Designing a minibinder for a DUF3024 family protein

The target is a DUF3024 family protein.

Target sequence: MAATGLPELDVARVVKYCASRVPDRLRHEIRVECDIAPRHVTICECRPPWREDLGPEWTRFPIARLYYTKKTGLWTLYWRDRHLKFHRYQFLDPSPHIQDLLDHIESSGDPIFWG

Starting binder: SEARKKKKELKKEIDEGDYIEAMETIVELYEVMEEEGYSKKDLKKFKKIVKKLLKQPLKSPKTGKLKSDEELAESPEFREVMEEMREFVEKVLQ

Structure prediction before any mutation:
């Protein structure tokens, strides 16, 4: 197993969120997946290529990044601007509870995530 | 400055009823103002207004999806908070 330094239960919660985000009937046109890295998890919206000559790869559009700070035990929410740069999300404080971040991504209505 | 550019963008979006775009611009404007060194007092007030905006019912209870610009415009409370933001940025980004 690759040593990420991330709490395994928290990562599992993000994977579960991503897997549940799209009903099975829609998985041919949209999926939500997470990319796991040593200090963060990135939630991506994935869509199939719209033309066959563009190859079989789905696009992966990052919508949120969850950074873990081992020293504090806190998760920090980041958002991505139009230039593909991530910024700390200023409207939700870091939390030891990953679910607080997932709840905000899903339910806040802030359009920078799902808008 | 970039902050004043974003202020002009925000005013146009609010004037045109492009409320989803306006909310995106508001979040971007906060970052630019912080980078440009606006006071902690002004940034705290900006953040307070954003949190008030995020407490509005932004998602349709029937669909669970984000309300359209037209649906948002139907809420006097939403429009009031958006006007509060416009007045704030006009004052601070003069």
């Amino acid at each position: 197993m690759a040593a990420t330094g991330l709490p395994e239960l928290d990562v599992a919660r993000v994977v579960k969120y991503c897997a549940s985000r799209v009903p099975d009937r829609l998985r041919h046109e949209i999926r939500v997946e997470c990319d796991i890295a040593p200090r963060h998890v990135t939630i991506c919206e994935c869509r199939p290529p719209w033309r066959e000559d563009l190859g079989p790869e789905w696009t992966r559009f990052p919508i949120a990044r969850l950074y873990y700070t081992k020293k504090t035990g806190l998760w920090t929410l980041y958002w991505r601007d139009r230039h593909l740069k991530f910024h700390r999300y200023q409207f939700l404080d870091p939390s030891p509870h990953i679910q607080d971040l997932l709840d905000h991504i899903e339910s806040s209505g802030d359009p920078i995530f799902w808008g | 400055s970039e902050a004043r550019k974003k202020k002009k963008e925000l005013k146009k979006e609010i004037d045109e009823g492009d409320y989803i775009e306006a909310m995106e611009t508001i979040v971007e404007l906060y970052e630019v103002m912080e980078e440009e060194g606006y006071s902690k007092k002004d940034l705290k007030k900006f953040k307070k207004i954003v949190k008030k905006l995020l407490k509005q019912p932004l998602k349709s209870p029937k669909t669970g999806k984000l309300k359209s610009d037209e649906e948002l415009a139907e809420s006097p409370e939403f429009r009031e908070v958006m006007e509060e933001m416009r007045e704030f940025v006009e004052k601070v980004l003069q």

All structures and binding outcomes here are computed predictions, not experimental measurements.

Trial 1. Problem: The starting binder, the first baseline, receives E24M, Y30F and K47F. In helix 2, E24 lies against target P111; Y30 and helix 3's K47 both touch target Q90 and F91. What follows from making all three more hydrophobic? Solution: The calculation strongly disfavors the variant and finds no reliable binding pose. With no contacts to inspect, the loss cannot be assigned to one edit.

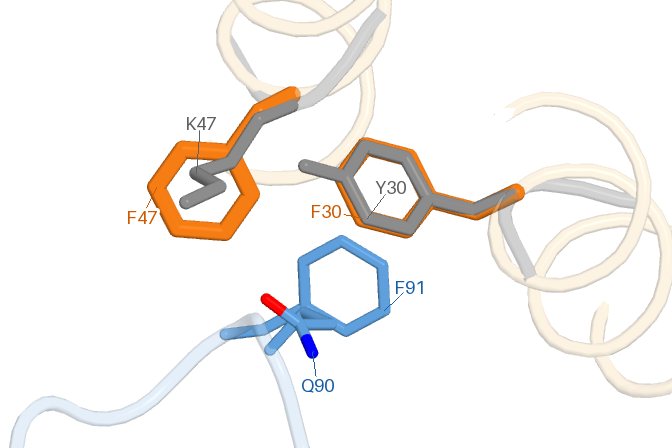
Y30F and K47F are placed on the baseline's pose near target Q90 and F91, with old side chains gray, new ones orange and target residues blue. In every panel, a dashed line is a polar contact in that particular model; some don't hold up in repeat predictions, and the text doesn't count them.

Trial 2. Problem: The edits are E28D, Y30I and K47G. Binder E28 touches target W79 and forms a salt bridge with R82, while Y30 and K47 cover target Q90 and F91. How do smaller residues fare? Solution: A much weaker binder is expected, again without a dependable pose. Removing so much side chain may leave target F91 poorly covered.

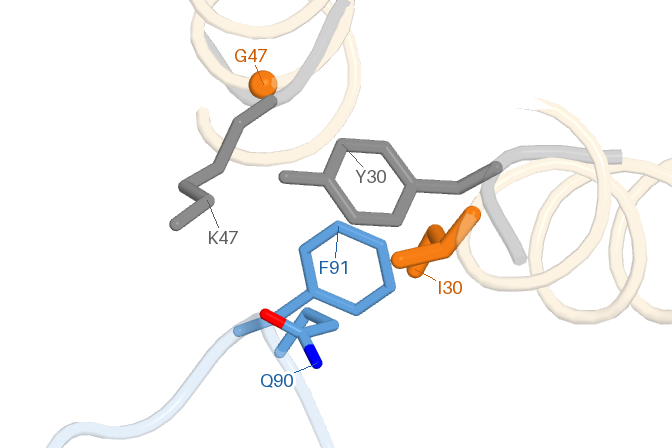
Y30I and K47G are placed on the baseline's pose beside target Q90 and F91.

Trial 3. Problem: What do E9D, Y30W and E31A do together? Binder E9, in helix 1, only grazes target R82; Y30 meets target Q90 and F91, and helix 2's E31 meets W79 and H87. Solution: The predicted effect is negative. The variant cannot be placed with confidence, so the cause stays unclear.

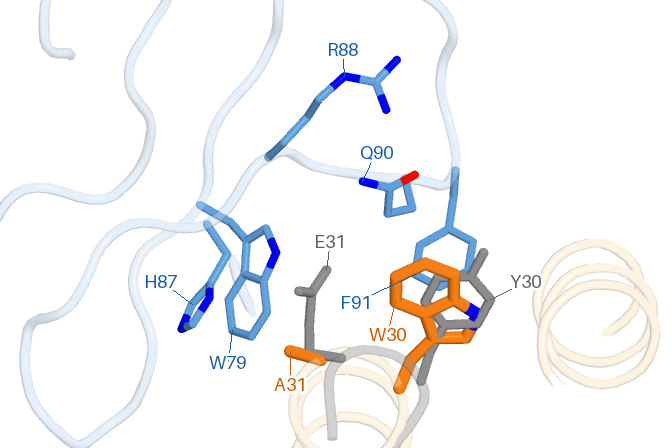
E31A and Y30W appear with target W79, H87, R88, Q90 and F91.

Trial 4. Problem: Helix 2 receives I20V, E24K and E31V. I20 and E24 rest on target P111, and E31 on target W79 and H87. What is the effect? Solution: The calculation favors the set, which becomes the baseline. V20 and V31 keep the old contacts, K24 adds target G115, and binder K59 gains a salt bridge with target E106. Valine may suit the aromatic rings better than glutamate, and lysine may suit the acidic chain end at G115, but neither is tested alone.

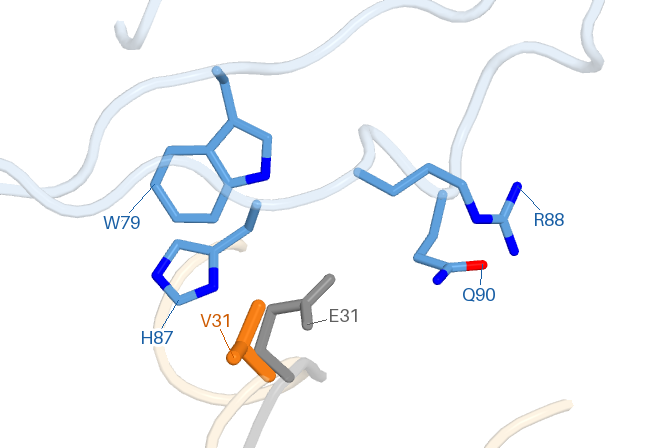
E31V appears with target W79, H87, R88 and Q90.

Trial 5. Problem: Helix 2 receives M23I, Y30L and E34L. M23 touches target P111, Y30 touches Q90 and F91, and E34 brushes Q90. How does this aliphatic trio compare? Solution: It is expected to be a weaker binder. The new residues keep the same partners, and binder E28 gains contact with target D81 and a hydrogen bond to R82's backbone, but binder K47 leaves target Q90. Losing the tyrosine ring may loosen that corner, though the edits are not separated.

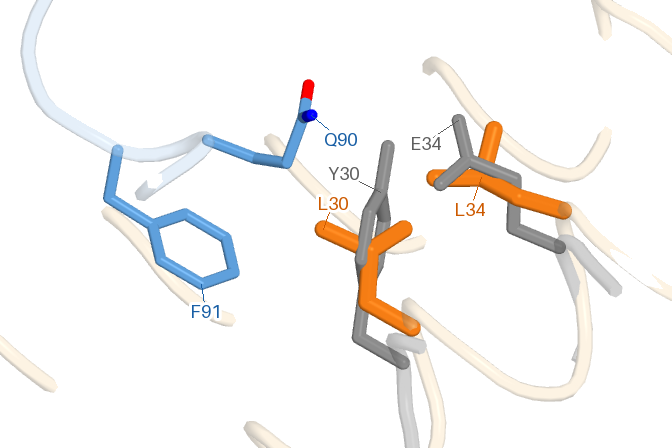
Y30L and E34L appear beside target Q90 and F91.

Trial 6. Problem: The edits are T25A and E34L in helix 2, and L66T in a loop. T25 has no lasting target contact, E34 skims target Q90, and L66 lies on target G109 and P111. What happens? Solution: The predicted effect is strongly negative, and no trustworthy pose emerges. L66T is a plausible suspect, since it shrinks the only one of the three with substantial target contact.

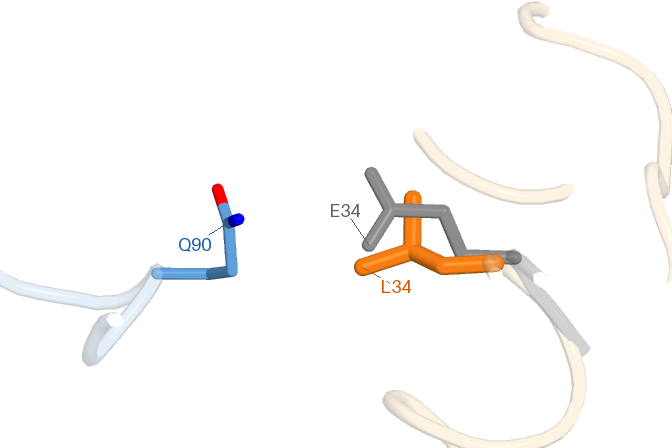
E34L is placed on the baseline's pose near target Q90.

Trial 7. Problem: Binder K59, in a loop, touches target S107 and G109 and holds E106 through a salt bridge and a backbone hydrogen bond. What does K59I do? Solution: A stronger binder is expected, and the edit joins the baseline. I59 touches only target G109, so the contacts do not explain the gain. Exposed polar bonds compete with water and may have been worth little here.

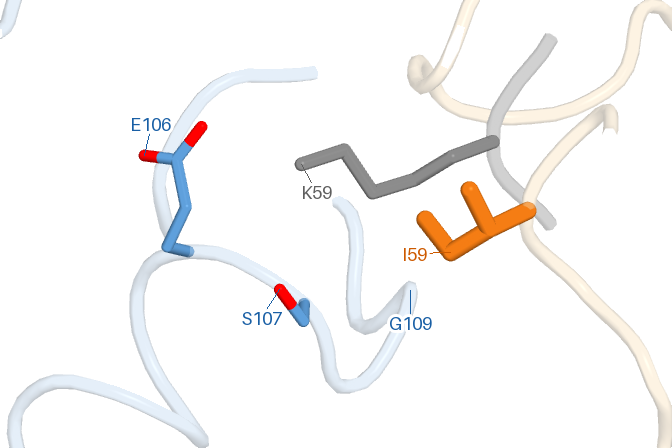
K59I appears with target E106, S107 and G109.

Trial 8. Problem: L54I in helix 3 comes with loop edits K65E and L66F. L54 touches target D110, K65 has no regular partner, and L66 touches target G109 and P111. How does the variant fare? Solution: It is heavily disfavored by the calculation, with no credible pose. Reshaping either leucine could spoil the fit, but the charge reversal cannot be excluded.

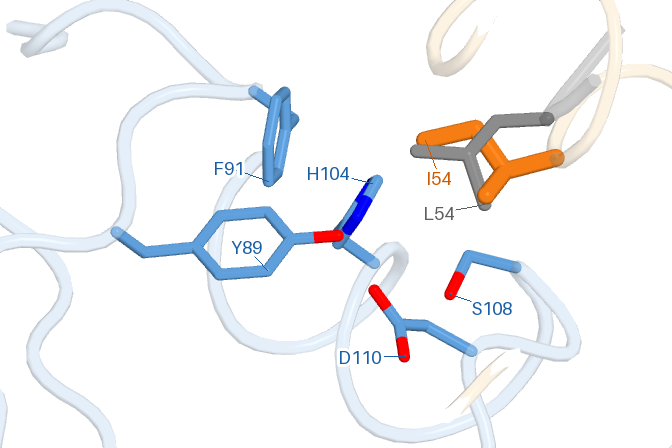
L54I appears with target Y89, F91, H104, S108 and D110.

Trial 9. Problem: Binder V27, in helix 2, sits among target W79, F91 and I112. What follows from V27H? Solution: The predicted effect is positive, and H27 enters the baseline. It keeps those contacts, adds target Y89 and D110, and hydrogen-bonds to D110, while binder K47 loses a hydrogen bond to target Q90. The new contacts may contribute, but the benefit could also come from removing valine, whose branching next to the backbone suits helices poorly.

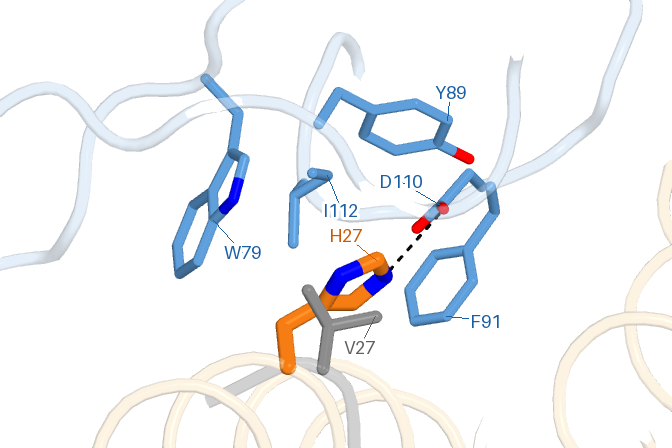
V27H appears among target W79, Y89, F91, D110 and I112.

Trial 10. Problem: The edits are V20I, L54M and L66Q. Binder V20 touches target P111, L54 touches F91 and D110, and L66 touches G109 and P111. Which way does the prediction move? Solution: The calculation disfavors the set. I20 stays on target P111, as does Q66, which hydrogen-bonds to G109's backbone, but M54 loses F91. The new bond may not repay the lost hydrophobic packing.

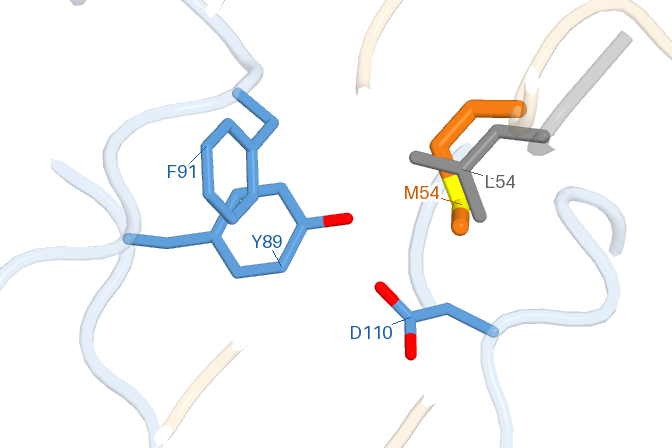
L54M appears with target Y89, F91 and D110.

Trial 11. Problem: Binder V50, in helix 3, rests against target F91. What does one more carbon, through V50L, do? Solution: The variant is expected to be a much weaker binder. L50 still touches F91, but binder H27 loses target Y89, E28 gains target W79 and D81, and T25 hydrogen-bonds to target R82. These distant changes suggest that leucine crowds F91 and shifts the whole binder.

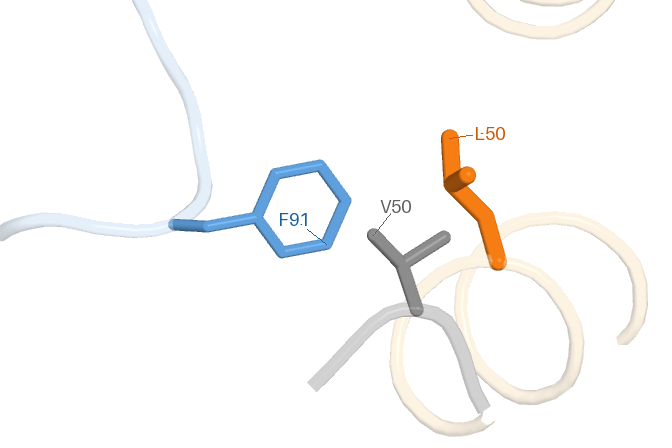
V50L appears against target F91.

Trial 12. Problem: Binder V31 lies on target W79 and H87. How does the slightly larger side chain of V31I compare? Solution: Its predicted effect is negative. I31 touches the same two residues, so the contacts give no explanation; the space may simply fit valine better.

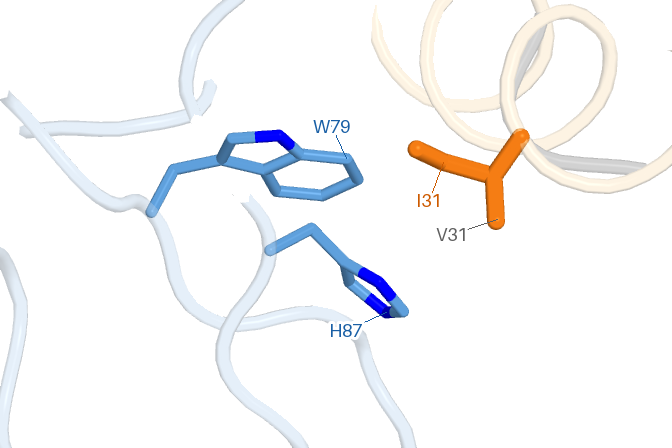
V31I appears beside target W79 and H87.

Trial 13. Problem: Helix 2 receives E21S, K24D and E28L. E21 and E28 both form salt bridges with target R82, and K24 touches target P111. What comes of rearranging these charges? Solution: A weaker binder is expected. S21 loses contact, D24 leaves P111 to pair with R82, and L28 meets target W79 and D81. Binder I59 gains target S107 and W114, but H27 loses target Y89 and D110, and V31 loses W79. Moving the acidic partner of R82 may pull helix 2 out of place.

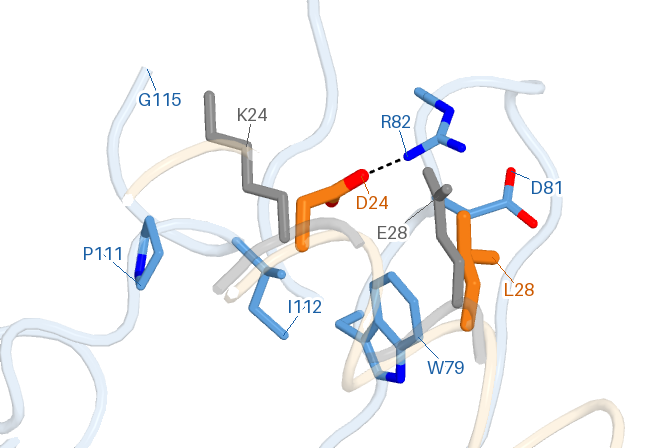
K24D and E28L appear with target W79, D81, R82, P111, I112 and G115.

Trial 14. Problem: The edits are V20H, E28L and K47R. Binder V20 touches target P111, E28 pairs with R82, and K47 touches Q90 and F91. What is the result? Solution: The predicted effect is about neutral, and the baseline stands. H20 keeps target P111, L28 trades R82 for D81, and R47 keeps only F91. Binder K24 gains target I112, while V31 loses W79. E28's salt bridge seems dispensable, unless the other edits compensate.

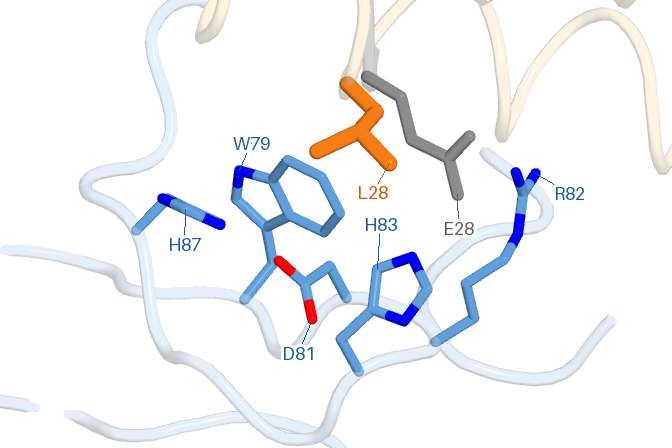
E28L appears with target W79, D81, R82, H83 and H87.

Trial 15. Problem: Helix 2 receives V20I, E28P and E35R. V20 touches target P111, E28 pairs with R82, and E35 grazes K85. How does this set fare? Solution: The calculation shows no clear preference, so the baseline remains. I20 keeps target P111, P28 touches W79, and R35 has no stable partner. Binder K24 hydrogen-bonds to target G115's backbone, I26 reaches target F91, and H27 loses D110. Proline usually strains helices, so its tolerance here deserves caution.

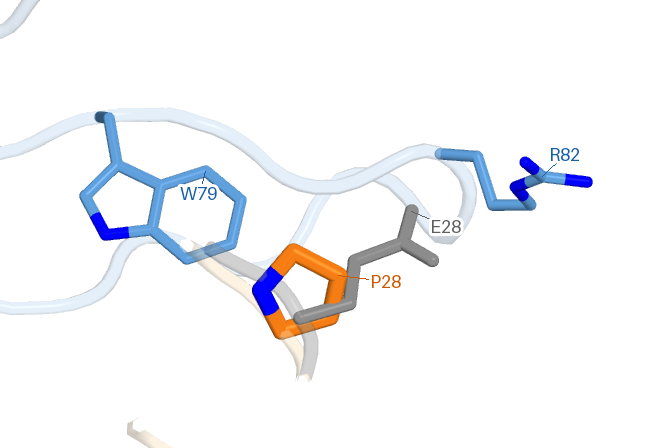
E28P appears with target W79 and R82.

Trial 16. Problem: What do K24E, H27K and L58F do together? Binder K24 touches target P111; H27 meets W79, Y89, F91, D110 and I112; and L58, in a loop, touches G109. Solution: The calculation strongly disfavors them. E24 leaves target P111 for I112 and a salt bridge with R82, K27 pairs with D110 but loses Y89, and F58 stays on G109. Binder L66 gains target W114, but V31 loses W79 and L54 loses F91. Burying lysine among hydrophobic residues may cost more than its salt bridge returns, though any of the edits could be responsible.

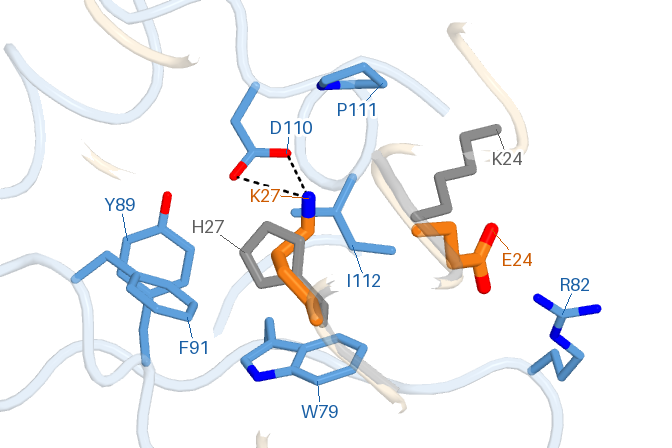
H27K and K24E appear with target W79, R82, Y89, F91, D110, P111 and I112.

Trial 17. Problem: Binder H27 touches target W79, Y89, F91, D110 and I112, and hydrogen-bonds to D110. What happens with H27A? Solution: Predicted binding is about the same, and the baseline keeps H27. A27 touches only target W79, while binder E28 gains W79 and T25 hydrogen-bonds to target R82. Histidine's contacts therefore seem unnecessary, supporting the idea that removing valine mattered in trial 9.

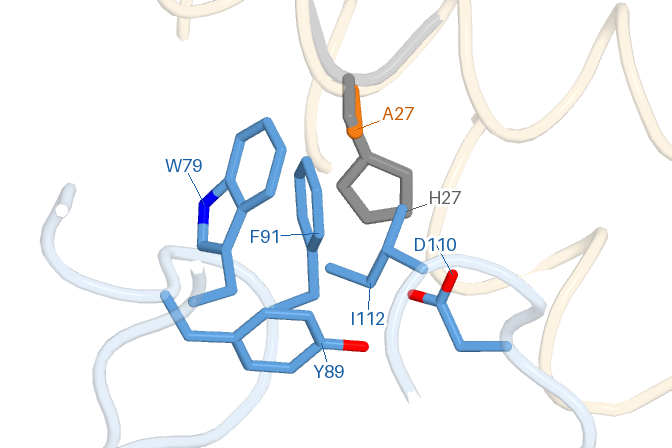
H27A appears among target W79, Y89, F91, D110 and I112.

Trial 18. Problem: Binder L58 lies against target G109. What does L58D do? Solution: The predicted effect is large and negative. D58 makes no lasting contact, and although binder K47 regains its hydrogen bond to target Q90, V31 loses W79, L54 loses F91 and I59 loses G109. Aspartate probably removes a hydrophobic support and may be repelled by nearby target D110.

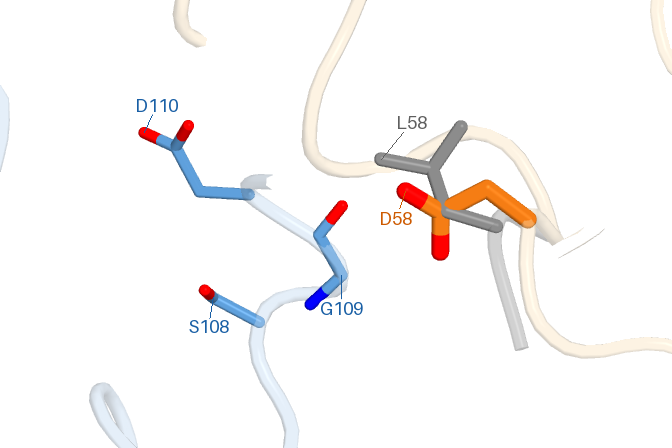
L58D appears near target S108, G109 and D110.

The best design comes from trial 9 and carries I20V, E24K, V27H, E31V and K59I. It is expected to be a much stronger binder than the start, and its interface is modelled with confidence.

Final binder: SEARKKKKELKKEIDEGDYVEAMKTIHELYVVMEEEGYSKKDLKKFKKIVKKLLKQPLISPKTGKLKSDEELAESPEFREVMEEMREFVEKVLQ

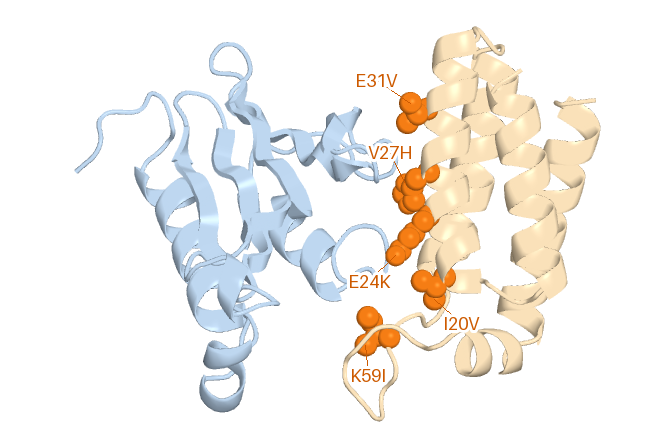
The final complex shows the target in pale blue and the binder in pale orange, with side chains that differ from the start as orange spheres.

The predictions favor closely fitted, mostly hydrophobic cover for target W79, H87, F91, G109 and P111. Binder positions 31, on W79 and H87, and 50, on F91, each prefer valine to the larger residue tried. Position 27 does equally well with histidine or alanine, and less well with valine. Against target G109, binder position 58 prefers leucine to aspartate, and 59 prefers isoleucine to lysine. Near target P111, binder position 20 appears tolerant, and lysine at 24 belongs to a favored set. Binder Y30, L54 and L66 are worth keeping, although their replacements are disfavored only in combination with other edits.

The predictions argue against extra bulk at binder positions 31 and 50, an acid at 58 and, less certainly, an acid at 24 or lysine at 27. They give little reason to trade hydrophobic fit for polar bonds to target R82, E106 or D110.